Target: dihydroorotate dehydrogenase from Methanobacteriales.

Target sequence: MILHKKIRVVDSIRVLAPMAGISDAEFCLKLIPYGFDMVTLGGYNADRETSRAGRLIAQRGRPEFDFECSELRSIINHEASRIKEMFDVMVSVNIRALEPERMVEISSIESVDVVEINAHCRQPEITEIGAGQSMLLDPEFLEDFTAEVTRRAKSEVSVKIRGNVPGADTLGVAGVLADLGVDYIHLDAMKPGEDRADLELVSLVSGVKGDSILIGNNSVRDLESARAMLAAGADAVSVARAAISGRLGFNLRELKFNSD

Starting nanobody, numbered sequentially along the chain: DVQLVESGGGLVQPGGSLRLSCVASGFTLSKYDMGWVRQAPGKGLEWVSEIRTDGKTDQADSVKGRFAISRDNAKNTLYLQMNRLKPEDTAVYYCARGEEEIPEDKYAGQGTQVTVSS

Every structure and binding effect described here is a computational prediction, not a measurement.

## Round 1: Y32->W

Q: Binder Y32 makes no lasting contact with the target. What does Y32->W do?

A: It outperforms the starting design in silico and becomes the incumbent. W32 lies against the target loop G193, E194 and D195, probably because its larger ring reaches a surface that tyrosine cannot. The pose also shifts, and binder D33 and E100 gain salt bridges to target R221 and R241, respectively.

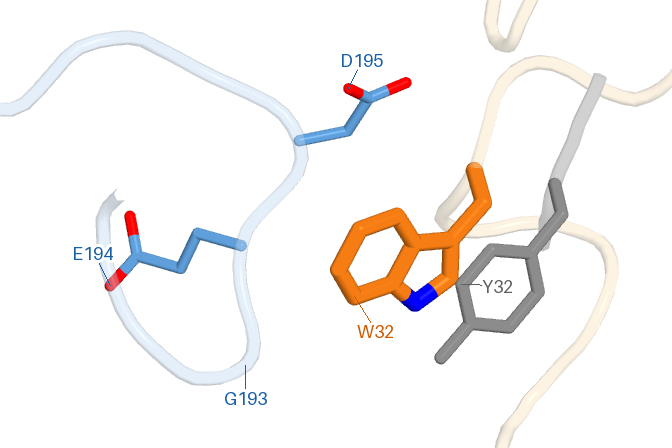
Y32->W beside target G193, E194 and D195, with the old side chain gray, the new one orange and target residues blue. These views use one predicted model apiece and draw its polar contacts as dashes; the text goes by what most predictions agree on, which may be fewer bonds.

## Round 2: D58->Y

Q: Binder D58 forms a salt bridge with target R247. How does D58->Y fare?

A: It underperforms by a wide margin in silico, so D58 stays. The complex cannot be modelled with confidence, leaving no contacts to interpret. Losing the charge that pairs with R247 is a plausible cause.

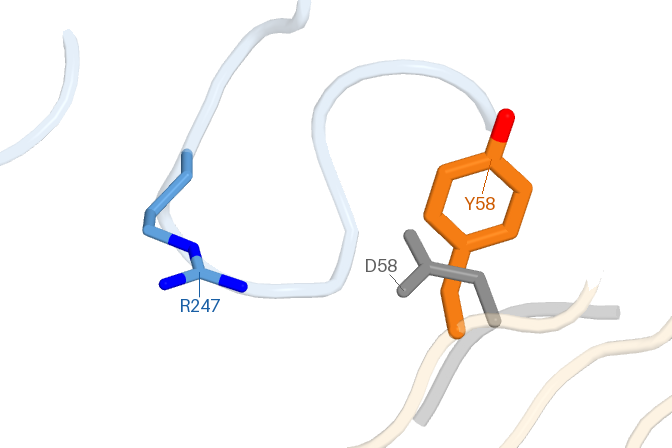
D58->Y with target R247.

## Round 3: E101->D

Q: In the incumbent, binder E101 has salt bridges to target R122 and R162. Does shortening it with E101->D matter?

A: The mutation is computed to be roughly neutral and is not carried forward. D101 keeps those bridges and also rests against target H120. Either acid seems able to serve the arginines in this setting.

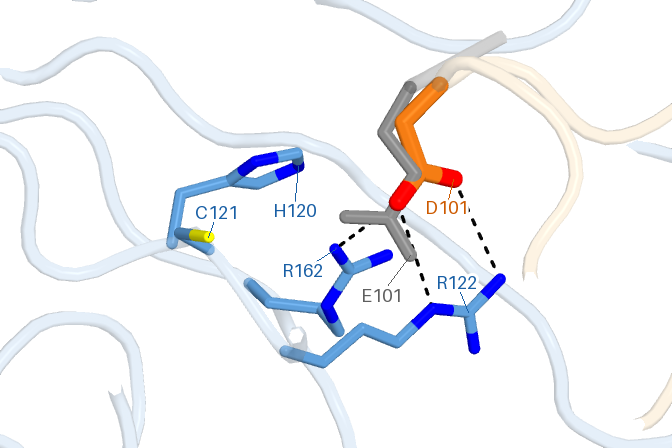
E101->D among target H120, C121, R122 and R162.

## Round 4: E99->Y

Q: Binder E99 pairs its charge with target R122. What follows from E99->Y?

A: This is computed to be strongly unfavorable, and the incumbent stands. No reliable binding pose emerges, so the explanation is tentative: a neutral aromatic ring cannot replace the salt bridge.

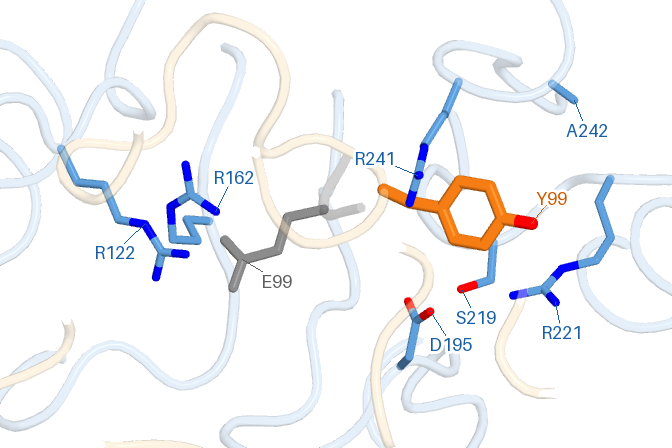
E99->Y with nearby target residues, including R122, R162, R221 and R241.

## Round 5: K106->G and Y107->R

Q: Neither K106 nor Y107 of the binder touches the target consistently. What happens with K106->G and Y107->R together?

A: The pair far outperforms the incumbent in silico, and both mutations are kept. G106 has no steady contact either. R107 forms a salt bridge with target E64 and, despite their like charges, lies against target R62 and hydrogen-bonds to it through the binder backbone. Binder E100 also gains hydrogen bonds to target N217, A240 and R241. The new contacts may explain the gain, but this round cannot divide the credit between the mutations.

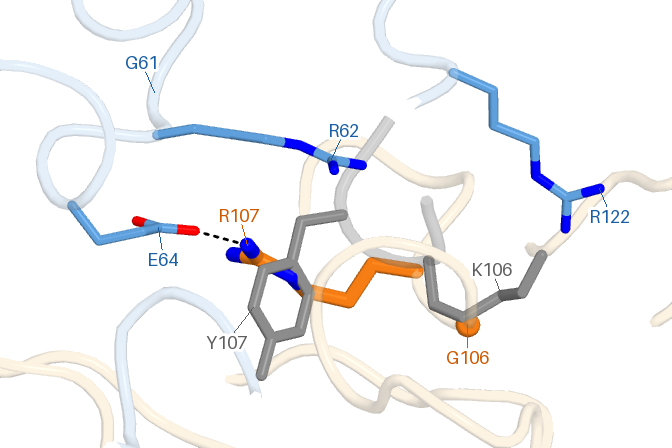
K106->G and Y107->R near target G61, R62, E64 and R122.

## Round 6: W32->Y

Q: Binder W32 covers target G193, E194 and D195. With G106 and R107 in place, what is the effect of W32->Y?

A: The variant underperforms heavily in silico, so W32 remains. Y32 has no stable hold on the target, and binder E100 loses its bonds to target N217 and R241. As in round 1, tryptophan appears to influence how the rest of the binder sits.

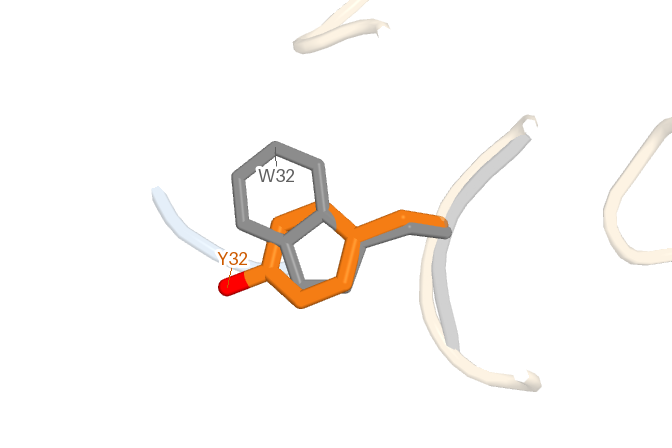
W32->Y, with the old binder overlaid on the new pose and no target residue near enough to draw.

## Round 7: E101->D and P103->D

Q: Binder E101 now touches target H120 and forms a salt bridge with K160, while binder P103 rests on target I22. How do E101->D and P103->D perform together?

A: The combination is computed to be highly unfavorable and is dropped. D101 still touches H120 and pairs with target R162, but sits near the like charge of target D188. D103 contacts target M19, A20, R62 and Q123, while binder E100 loses its bonds to target R241. Trading a rigid, nonpolar proline for a charge beside nonpolar residues may be costly, although P103->D is not tested alone.

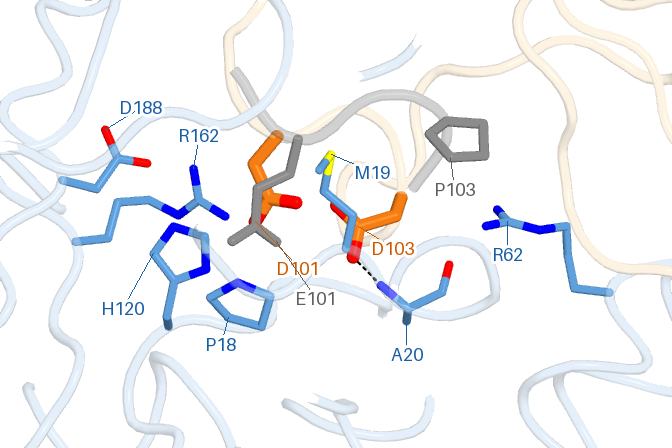
E101->D and P103->D amid target M19, A20, R62, H120, R162 and D188.

## Round 8: E100->G

Q: Binder E100 nestles against target N217, N218 and A240, hydrogen-bonds to N217 and the backbone of S219, A240 and R241, and forms a salt bridge with R241. What does E100->G do?

A: It sharply underperforms in silico, and E100 is retained. Glycine only grazes target M190, N218 and R241, and binder E101 and I102 lose contacts too. The glutamate probably anchors this binder loop, whereas glycine removes the side chain and adds flexibility.

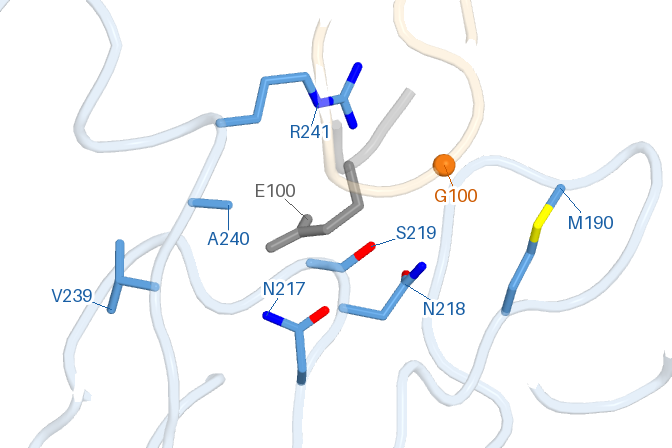
E100->G beside target M190, N217, N218, S219, A240 and R241.

## Round 9: E101->D

Q: Binder E101 still contacts target H120 and K160. How does E101->D fare alone, now that the incumbent carries G106 and R107?

A: Here it is computed to be favorable, giving a new incumbent. D101 exchanges those partners for packing against target M19. Binder P103 also reaches M19, and binder L45 gains contact with target I22 and a backbone hydrogen bond to G21. The shorter acid may let the binder settle onto this loop. Since the same mutation is neutral in round 3, its benefit seems to depend on the surrounding sequence.

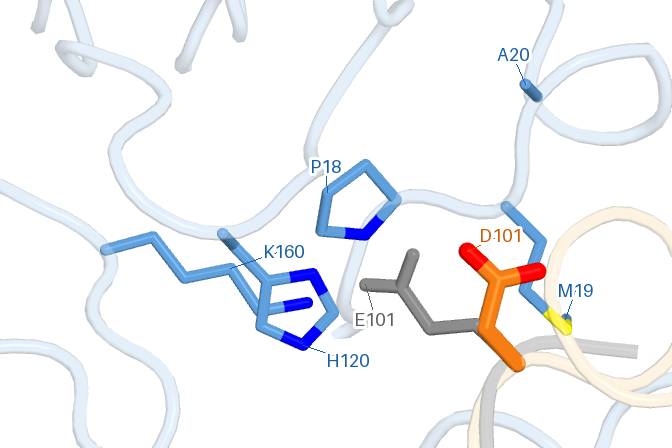
E101->D with target P18, M19, A20, H120 and K160.

## Round 10: R107->Y

Q: Binder R107 engages target R62 and forms a salt bridge with E64. What happens with R107->Y while G106 stays?

A: The mutation is computed to be very unfavorable, so R107 is kept. Y107 loses both partners and merely brushes target R122. This isolates position 107 and suggests that arginine's reach and its pairing with E64 outweigh any repulsion from R62.

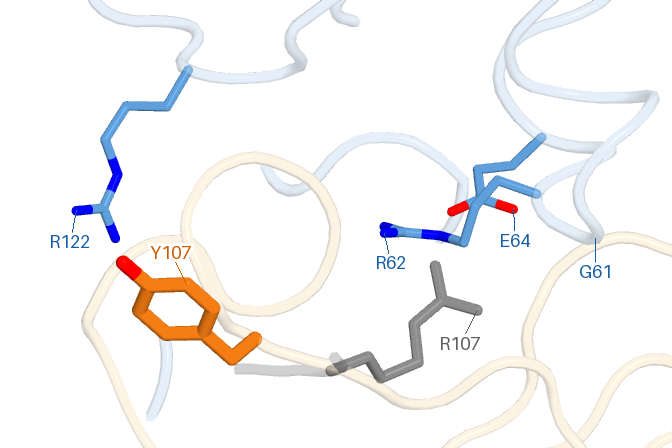
R107->Y near target G61, R62, E64 and R122.

## Round 11: D33->N

Q: Binder D33 has a salt bridge to target R221 but also lies near the acidic target D195. What comes of removing its charge with D33->N?

A: The variant greatly underperforms the incumbent in silico and is set aside. N33 leans on target R241 without the R221 bridge, and binder W32 loses contact with target E194 and D195. The attraction to R221 seems to matter more than relief from the like charge.

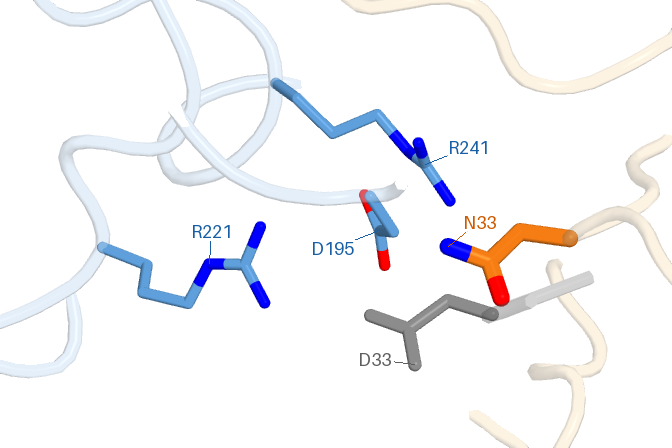
D33->N among target D195, R221 and R241.

## Round 12: W32->F and R107->Y

Q: Binder W32 lies on target G193, E194 and D195, and binder R107 contacts target R62 and E64. How does W32->F with R107->Y compare?

A: Together they are computed to be strongly unfavorable, and neither is adopted. F32 finds no steady partner, and Y107 only skims target R122. R107->Y is already costly alone, so phenylalanine's share is unknown, though like tyrosine it misses the loop that tryptophan reaches.

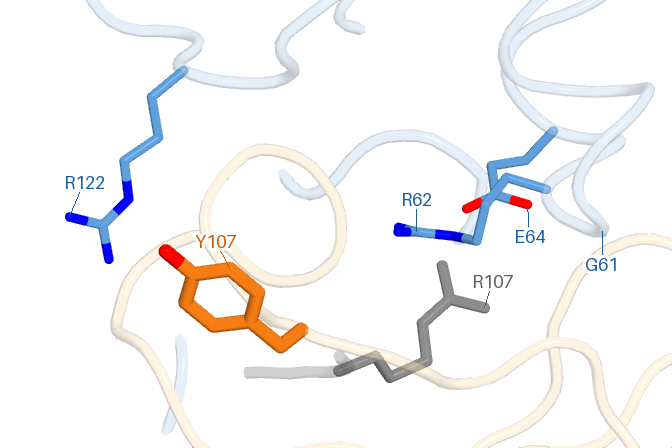
R107->Y in the paired variant, with target G61, R62, E64 and R122.

## Round 13: D58->A and D105->S

Q: Binder D58 pairs with target R247, and binder D105 with target R122 and R162. What do D58->A and D105->S do together?

A: In silico they underperform by a large margin, leaving the incumbent in place. A58 has no lasting contact, and S105 hardly reaches target R122 and Q123. Binder D101 picks up bridges to R122 and R162 but leaves target M19. Lost charge pairing is the likely cause, though neither mutation can be singled out.

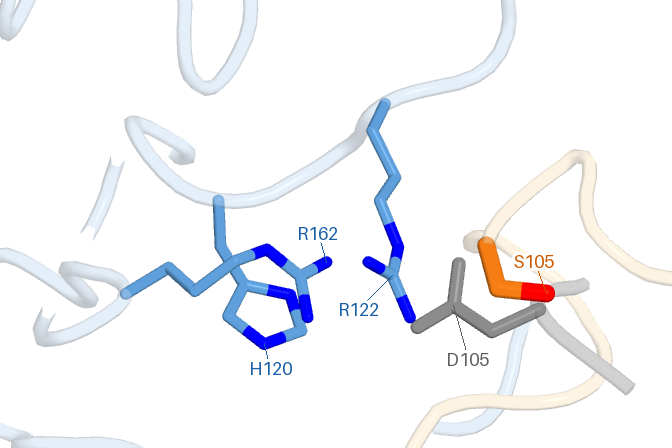
D105->S beside target H120, R122 and R162.

## Round 14: E104->L

Q: Binder E104 sits against target F65 and Q123, and its backbone hydrogen-bonds to target R62 and Q123. What is the effect of E104->L?

A: Leucine is computed to be highly unfavorable, and E104 stays. L104 keeps only the backbone bond to R62, while binder L45 loses its packing on target G21 and I22. A branched, nonpolar side chain may fit this partly polar site less well than a flexible glutamate.

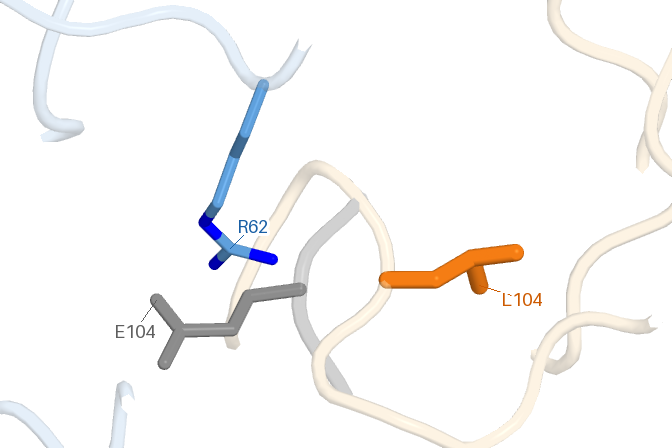
E104->L with target R62, the old binder overlaid on the new pose.

## The design and its interface

The best design is the incumbent from round 9, carrying Y32->W, E101->D, K106->G and Y107->R. It far outperforms the start in silico, and its interface is predicted with confidence.

Final sequence: DVQLVESGGGLVQPGGSLRLSCVASGFTLSKWDMGWVRQAPGKGLEWVSEIRTDGKTDQADSVKGRFAISRDNAKNTLYLQMNRLKPEDTAVYYCARGEEDIPEDGRAGQGTQVTVSS

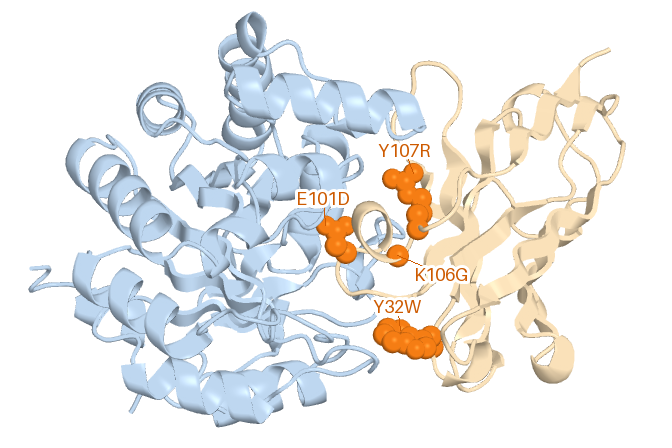
The whole final complex, with the target pale blue, the binder pale orange and side chains that differ from the start as orange spheres.

The predictions favor a binder that meets this target's arginines with acids: D33 for target R221, D58 for R247, E99 for R122, and E100 for R241 and the neighboring hydrogen-bonding groups. Binder D105 fits this pattern at target R122 and R162, though it is only tested in a pair.

They also favor a large tryptophan at binder position 32 against target G193 to D195, arginine at 107 facing target E64, and glutamate at 104 beside target F65 and Q123. Aspartate is preferred at 101 once binder G106 and R107 are present. Binder L45, W47, I102 and P103 supply nonpolar packing around target M19, I22 and I244, but none is tested alone.

The predictions argue against neutralizing the interface acids, using a smaller ring at 32 or placing tyrosine at 107. With less certainty, they also disfavor a charge in place of binder P103.